Reading a minibinder interface on a Capnocytophaga cyclic nucleotide-binding domain-containing protein

The surface covered by the binder centres on a target helix with exposed leucine and isoleucine side chains. Nearby lie a strand bearing histidine and phenylalanine, a short helix bearing methionine and arginine, and a glycine-containing loop. The target is a cyclic nucleotide-binding domain-containing protein from Capnocytophaga, and the binder is a 91-residue minibinder with three helices.

Target sequence: MLLNYFSSLTPLTEKESALIDSLFVERTFRKRETLWQEGDPCKYFYFVEEGCLKLYKVDDKGGEHIFQFATENHWLTDMRSFQEKTPSLLTAEALEETSTRAITLENLNRLYEEIPALNLVFRKLSERNQQVLQDRILELLSGSAQDCYVSFSKHYPQLIHRLPQTQIAAFLGITPEFFSKMKAQLLRQ

Starting binder sequence: DDDDDDDDDDDEEELEEEIERLIERFLEEYEAVVSDDDDDDEDDANRRGRDAIALQLLIQQFPDYPANNGNLEDALRMLQHYLDVFRRRRR

Modelled complex:
């Protein structure tokens, strides 16, 4: 899975593939197991091979705010915490049994040096992720909750029926009751 | 708006300090949004939920923004713009 991800983006020699395999470690998580908690450093950049993760924060009233999901072939980290080696402001948790391949910053930098083509791969990944997040911020600020749901449906079509409604509502920044009302209105149209 | 011609990219440490101050202000706005007890209307509660997520996403983007866009001054200007939008909504 991980090697197929990289090989679909750039040609790799057998030596390069072996190096990637040696520097990425297997990390598995049970449902509800945290990858890290708010206040702890995020030590890895995670690639999801199977399962689903969320990146979230709980407010003072116990309300959950989900910033990102990551499912098969997606990446997850707190980039600030990962790069700066500082405590994360966020928690990462497995929504189902999840298998990942994870890499430290030191080993990721080693890959950049040993396989220069990966610099372009990760640069394009970062650029695409930033564009998606900027669009999401704009929709949250200027759009309706319905606009946010339509966008979620386009970006995560595989998750619409896979996730509990409460988790999708937390991602959209709306209450589960409002989400149910909004969905009922969309079906009657 | 900054009209000062002396604000250039050569003083990276000073821009980084200003960026850190903006992050602290975004965290303050986040805490104000999530702590508000005056949510009598479902629409207001949902607006605050979406604003809380947007504020936290902006905070998360910040360390990566200069590397991806290549200009700390542009990043600072965009962050100040979004902070002004949040403040206008709370008034």
């Amino acid at each position: 899975m991980l090697l197929n991800y990289f090989s679909s983006l750039t040609p790799l020699t057998e030596k390069e593939s072996a190096l990637i395999d040696s520097l990425f470690v297997e990390r598995t998580f049970r449902k509800r197991e945290t990858l890290w908690q708010e206040g702890d450093p995020c030590k890895y950049f995670y690639f999801v091979e199977e399962g689903c993760l969320k990146l979230y924060k709980v407010d003072d009233k116990g309300g959950e705010h989900i910033f990102q999901f990551a499912t098969e072939n997606h990446w997850l980290t707190d980039m600030r915490s990962f790069q700066e080696k500082t405590p994360s402001l966020l928690t990462a948790e497995a929504l189902e049994e999840t298998s990942t391949r994870a890499i430290t910053l030191e080993n990721l930098n080693r890959l950049y040096e040993e396989i220069p083509a990966l610099n372009l791969v990760f640069r394009k990944l970062s650029e695409r992720n930033q564009q998606v997040l900027q669009d999401r911020i704009l929709e949250l600020l200027s759009g309706s909750a319905q606009d946010c749901y339509v966008s979620f449906s386009k970006h995560y079509p595989q998750l619409i029926h896979r996730l509990p409604q409460t988790q999708i509502a937390a991602f959209l920044g709306i209450t589960p009751e409002f989400f149910s009302k909004m969905k009922a209105q969309l079906l009657r149209q | 708006d900054d009209d000062d011609d002396d604000d250039d990219d050569d003083d990276e440490e000073e821009l980084e300090e200003e960026i850190e101050r903006l992050i602290e202000r975004f965290l303050e706005e986040y805490e104000a949004v999530v702590s508000d007890d005056d949510d009598d209307d479902e629409d207001d509660a949902n607006r605050r939920g979406r604003d809380a997520i947007a504020l936290q996403l902006l905070i998360q983007q910040f360390p990566d923004y200069p590397a991806n866009n290549g200009n700390l001054e542009d990043a600072l200007r965009m962050l100040q713009h979004y902070l002004d939008v949040f403040r206008r909504r709370r008034r």

All structures and binding changes here come from computer prediction, with nothing measured in the lab. At the start, binder helix 2 makes most of the contacts, reaching from target Phe178 across Leu140 and Ile137 to Arg80, while helices 1 and 3 add contacts alongside. Each mutant carries a substitution in the best binder so far, called the reference, and is compared with it.

We first evaluate Pro63 to Tyr, in binder helix 2. This mutant is predicted to bind more strongly than the starting design. Proline rests against target Arg80 alone, whereas tyrosine lies against Met79, Arg80 and Glu84 and hydrogen bonds to Arg80. Binder Gln61 also gains a hydrogen bond to target Gln130, although a salt bridge to target Lys61 is lost elsewhere. A broad ring with a polar tip plausibly suits this mix of greasy and charged side chains. Tyr63 is carried forward.

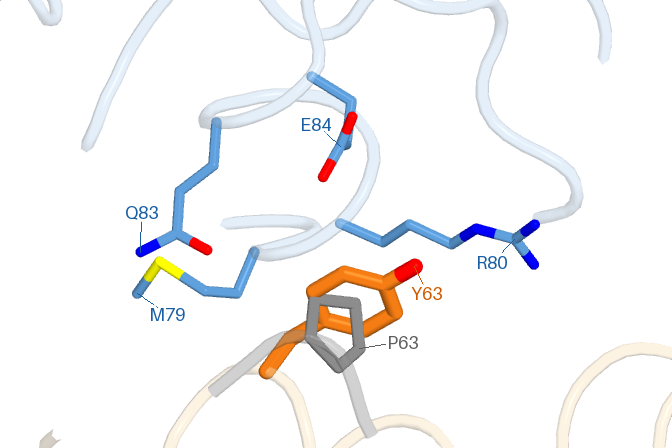
Binder Pro63 to Tyr, with the old side chain in gray, the new one in orange, and target Met79, Arg80, Gln83 and Glu84 in blue. These views use one predicted model apiece and draw its polar contacts as dashes; the text follows the consensus of the predictions, so the two can differ.

With Gln61 to Thr, in the same helix, the modelled grip on the target neither tightens nor loosens appreciably. Glutamine hydrogen bonds to target Gln130 and leans on Leu133 and Ile137, while the shorter threonine only grazes all three. These contacts apparently add little, perhaps because an exposed amide bonds about as well with water. The reference keeps Gln61.

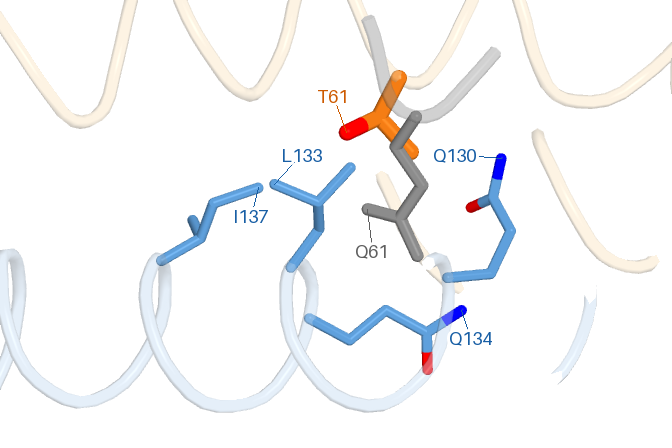
Binder Gln61 to Thr, beside target Gln130, Leu133, Gln134 and Ile137.

The consequence of Ile53 to Arg, in the middle of helix 2, is greatly weakened predicted binding. Isoleucine sits against target His65, Phe67 and Leu140, a largely nonpolar patch. The mutant cannot be placed reliably on the target, so its contacts are unknown. A reasonable inference is that a long, charged side chain is hard to accommodate here. Isoleucine stays.

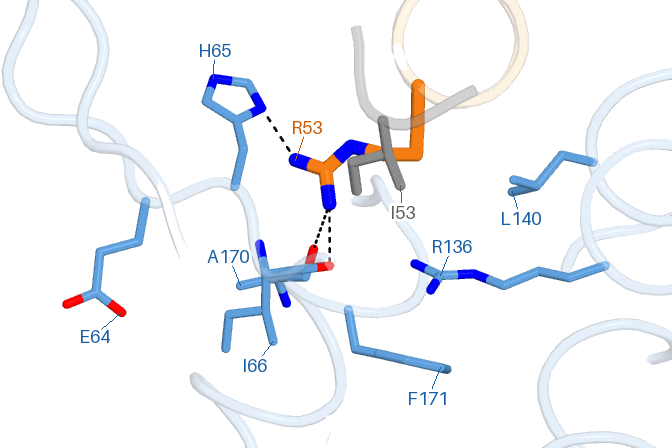
Binder Ile53 to Arg, with target residues including His65, Arg136, Leu140 and Phe171.

Next we evaluate Glu42 to Asp, near the start of helix 2. This binder is expected to bind about as strongly as the reference. Glutamate forms a salt bridge with target Lys181 and hydrogen bonds to Thr175 and the backbone of Phe178, but it also lies near the negative Glu177. Aspartate, one carbon shorter, holds no lasting contact. Lost attraction and relieved repulsion may roughly cancel, and Glu42 is retained.

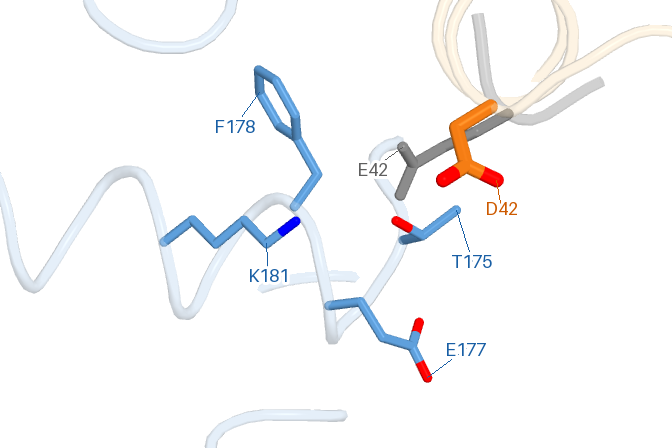
Binder Glu42 to Asp, near target Thr175, Glu177, Phe178 and Lys181.

The computed grip of the Ile53 to Phe mutant loosens sharply. Where isoleucine fits against target His65, Phe67 and Leu140, phenylalanine yields no trustworthy bound arrangement. Since phenylalanine is nonpolar, charge alone cannot account for both results at this position. Arginine and phenylalanine are both larger than isoleucine, which suggests that space is limited. The reference is unchanged.

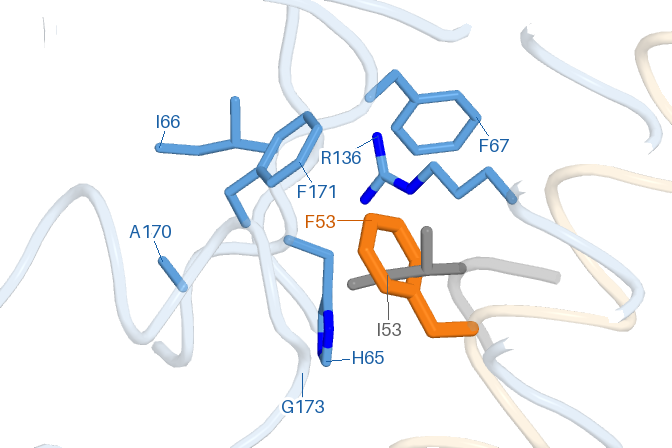
Binder Ile53 to Phe, with target residues including His65, Phe67, Arg136 and Phe171.

For Arg89 to Leu, in helix 3, the predicted consequence is preserved binding. Arginine touches target Leu141 and hydrogen bonds to its backbone. Leucine cannot make that bond, but it settles against Leu141 and Ser142, and binder Arg90 now bonds to the Leu141 backbone instead. A neighbour may thus mask the loss of an interaction. The substitution is not adopted.

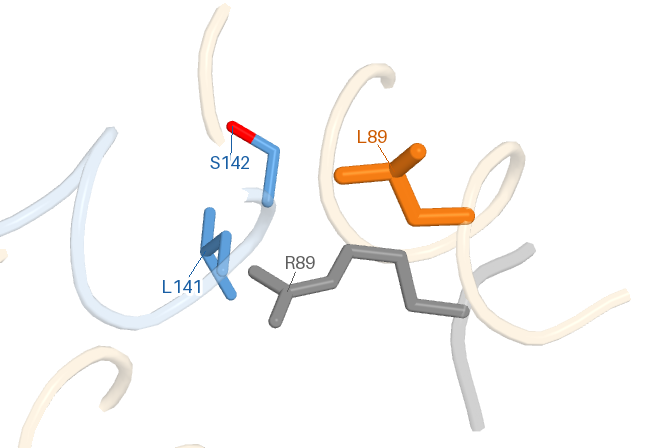
Binder Arg89 to Leu beside target Leu141 and Ser142, with the old binder laid onto the new pose.

We now evaluate Leu27 to Asn, in helix 1. In the prediction, this mutant binds about as strongly as the reference. Leucine only brushes target Arg80 and Leu89, and asparagine only brushes Leu89. With so little contact, exchanging a nonpolar side chain for a polar one probably matters little to the target. Leu27 stays.

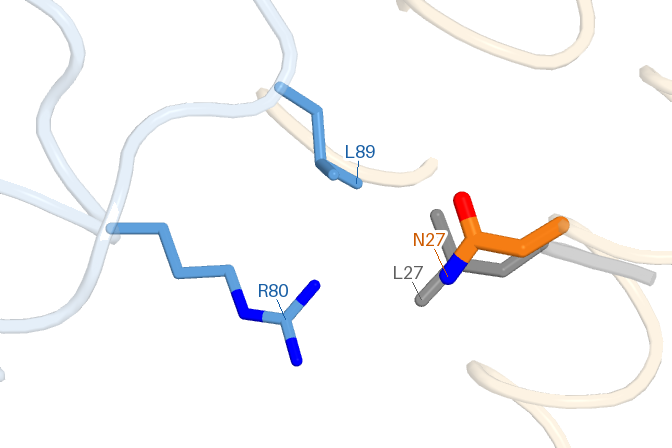
Binder Leu27 to Asn, near target Arg80 and Leu89.

With Asp39 to Ala, in the loop before helix 2, the expected grip stays much the same. Neither side chain keeps in touch with the target. Binder Asp37 gains a salt bridge to target Lys61, and binder Gln61 slips off target Ile137, but removing this one negative charge brings no clear benefit. The reference keeps Asp39.

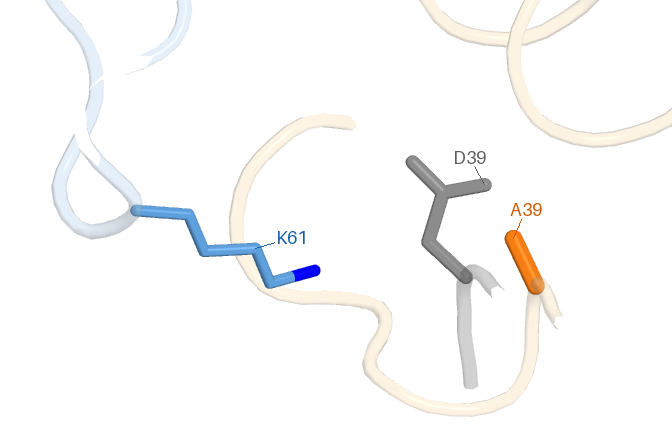
Binder Asp39 to Ala, shown with target Lys61.

The consequence of Leu58 to Trp, in helix 2, is weakened binding in the model. Both side chains rest on target Ile137, so the much larger ring finds no new partner. Meanwhile binder Gln61 loses its hydrogen bond to target Gln130, and binder Glu31 comes close to the similarly charged target Asp60. The extra bulk may shift how the binder sits. Leucine is retained.

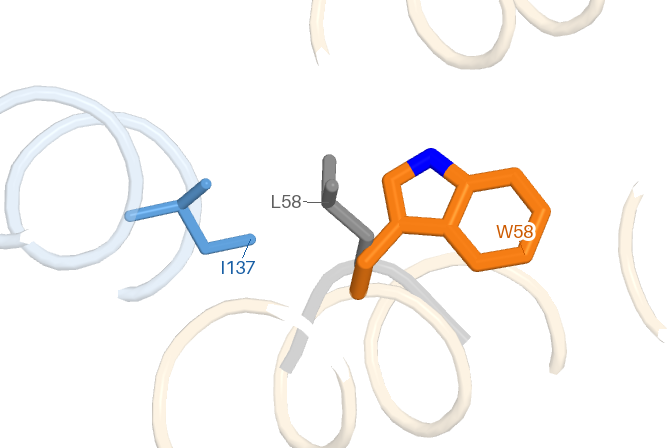
Binder Leu58 to Trp, beside target Ile137.

We evaluate Arg50 to Phe, also in helix 2. This binder is predicted to bind far more weakly than the reference. Arginine lies along target Leu140, Gly173 and Ile174 and hydrogen bonds to the backbone of Gly143. The placement of the mutant is too uncertain to read contacts from. The site probably needs a flexible stem ending in a hydrogen bond donor, and a rigid phenyl ring offers neither. Arg50 stays.

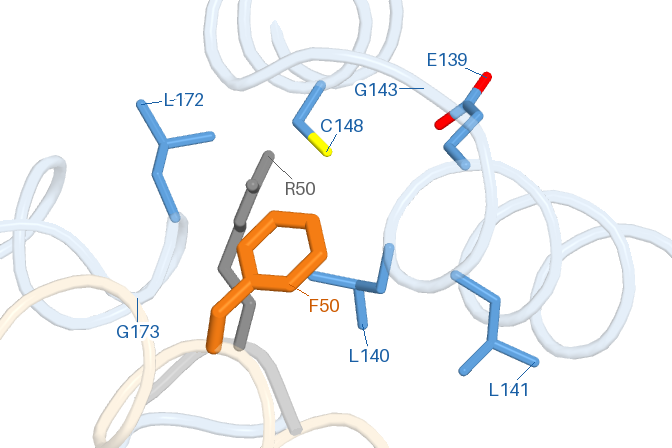
Binder Arg50 to Phe, with target residues including Leu140, Leu141, Gly143 and Gly173.

The modelled grip of the Ala54 to Leu mutant is essentially that of the reference. From the middle of helix 2, alanine meets target Leu140 and Leu141, and leucine reaches Ile137 as well. Other new contacts appear, but the adjacent binder Ile53 loses touch with target His65 and Leu140. The larger side chain seems to trade one piece of packing for another, and it is not adopted.

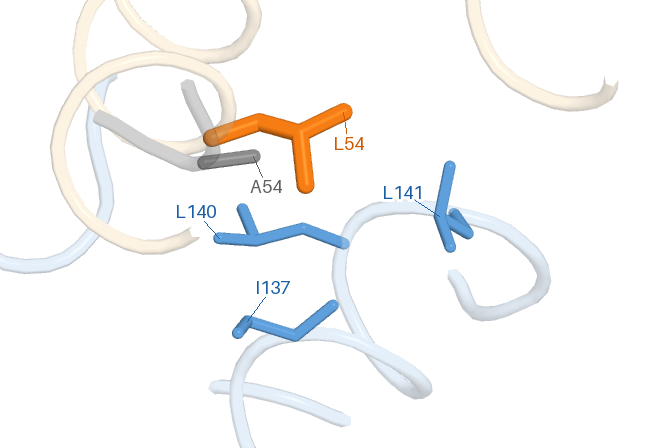
Binder Ala54 to Leu, against target Ile137, Leu140 and Leu141.

The consequence of Arg90 to Gln, near the end of helix 3, is greatly strengthened predicted binding. Neither residue has a persistent target contact, so direct interactions do not explain the result. Elsewhere, binder Phe26, Met78 and His81 gain contacts with target Leu141, Gln134 and Leu138, respectively, while binder Asp36 lets go of target Lys61 and binder Gln61 of target Ile137. Removing one charge from a run of arginines may let helix 3 settle more fully against the target helix. Gln90 joins Tyr63 in the reference.

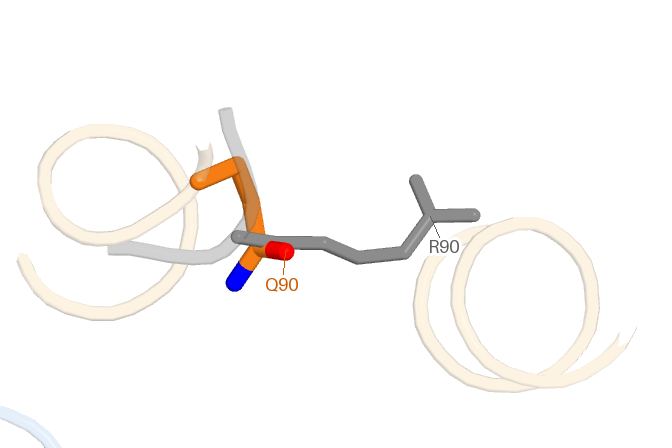
Binder Arg90 to Gln, with the old binder laid onto the new pose and no target residue close enough to be drawn.

Next we evaluate Arg47 to Tyr, in helix 2. This mutant is expected to bind more weakly than the new reference. Arg47 bonds to the backbone of target Leu140 in the starting design, but it has no stable target contact in this reference, and tyrosine makes none either. Binder Asn46 loses its hydrogen bond to the backbone of target Thr175, so the effect may be indirect. Arginine is kept.

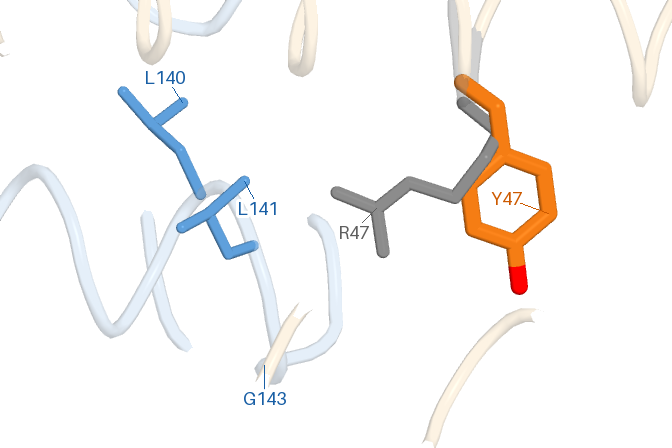
Binder Arg47 to Tyr, near target Leu140, Leu141 and Gly143.

With Arg89 to Ala, the computed grip loosens. The hydrogen bond to the backbone of target Leu141 disappears, alanine scarcely reaches that residue, and binder His81 comes away from target Leu138. Leucine at this position may be tolerated because it supplies packing and, in that earlier mutant, has Arg90 to take over the bond. Alanine has neither advantage, but since the references differ we cannot separate the two explanations. Arg89 stays.

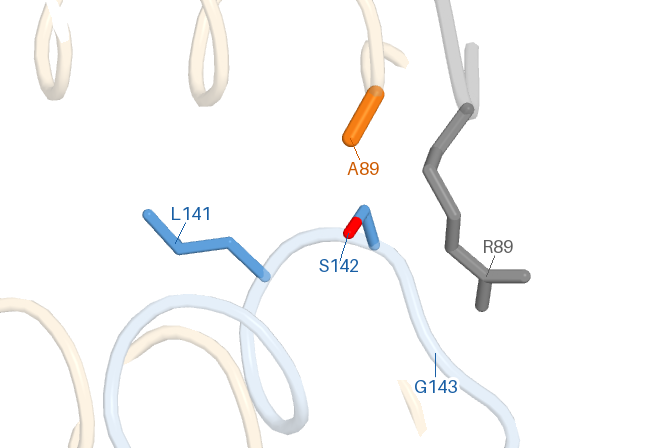
Binder Arg89 to Ala, beside target Leu141, Ser142 and Gly143.

The predicted consequence of Arg47 to Ile is weakened binding. Again neither side chain holds on to the target, and this time binder Glu42 loses its salt bridge to target Lys181. An aromatic and an aliphatic replacement both fall short, which suggests that the charge or flexibility of arginine is useful here, though the contacts do not show how. The reference keeps Arg47.

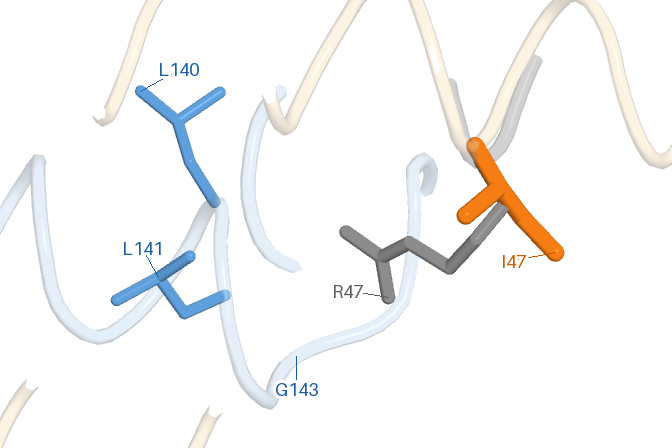
Binder Arg47 to Ile, near target Leu140, Leu141 and Gly143.

We evaluate Ile53 to Leu. This binder is modelled as binding more strongly than the reference. Leucine keeps the contacts with target His65 and Leu140 but gives up Phe67. Binder Gln56 moves from Phe67 to His65, and binder Gln60 now rests on target Phe67 and Leu90. Leucine is the same size as isoleucine but branches farther from the backbone and generally favors helices more. It may improve the fit without the bulk of arginine or phenylalanine. Leu53 is carried forward.

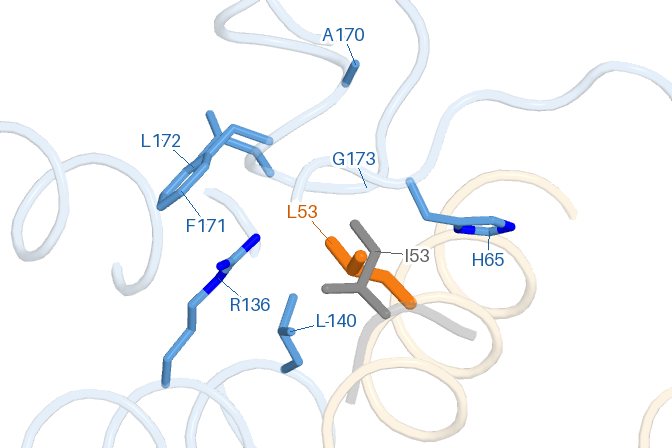
Binder Ile53 to Leu, with target residues including His65, Arg136, Leu140 and Gly173.

With Asn46 to Gln, in helix 2, the predicted grip neither tightens nor loosens noticeably. Both amides lie against target Ile174 and Phe178 and hydrogen bond to the backbone of Thr175. Glutamine adds a bond to the Thr175 side chain, and binder Leu53 picks up target Gly173. The cost of ordering a longer side chain may offset these additions, and Asn46 stays.

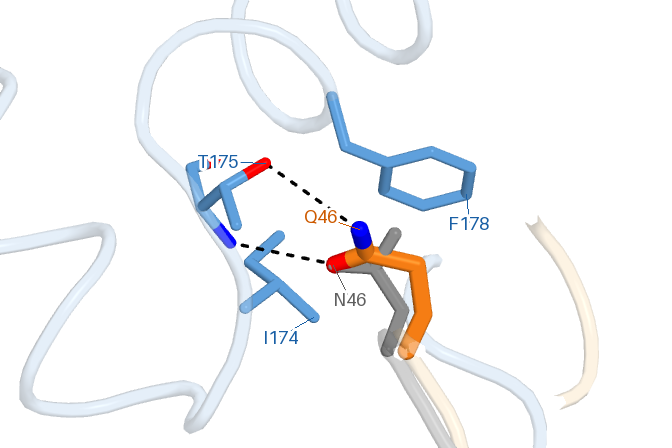
Binder Asn46 to Gln, beside target Ile174, Thr175 and Phe178.

The best design overall combines Pro63 to Tyr, Arg90 to Gln and Ile53 to Leu. It is predicted to bind far more strongly than the starting binder, and its interface is modelled with confidence.

Final binder sequence: DDDDDDDDDDDEEELEEEIERLIERFLEEYEAVVSDDDDDDEDDANRRGRDALALQLLIQQFYDYPANNGNLEDALRMLQHYLDVFRRRQR

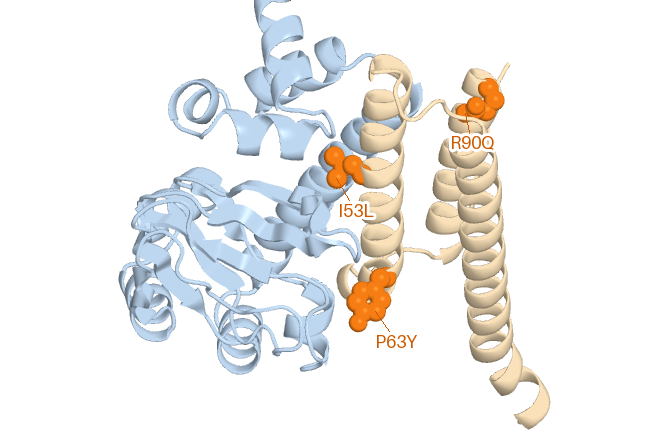
The whole final complex, with the target in pale blue, the binder in pale orange, and the side chains that differ from the start as orange spheres.

Against this target, the predictions favor a binder whose helix 2 lays modestly sized nonpolar side chains across target His65, Phe67, Ile137, Leu140 and Leu141. Binder Leu53, Ala54, Leu57 and Leu58 form that core, although Leu57 is untested. At one end, a tyrosine at binder position 63 suits target Arg80. Toward the other, binder Arg50 lies along target Leu140 and the Gly173 loop, and either amide serves at position 46 beside target Thr175. On helix 3, the favored pairing is Arg89, bonded to the backbone of target Leu141, with a neutral glutamine at position 90.

The predictions disfavor arginine or phenylalanine at binder position 53, phenylalanine at 50, tryptophan at 58, alanine at 89, and tyrosine or isoleucine in place of Arg47. They are largely indifferent to the substitutions tried at positions 27, 39, 42, 54 and 61. Overall, they favor a well-shaped core with arginines kept at positions 47, 50 and 89 over simply adding bulk or hydrogen bonds.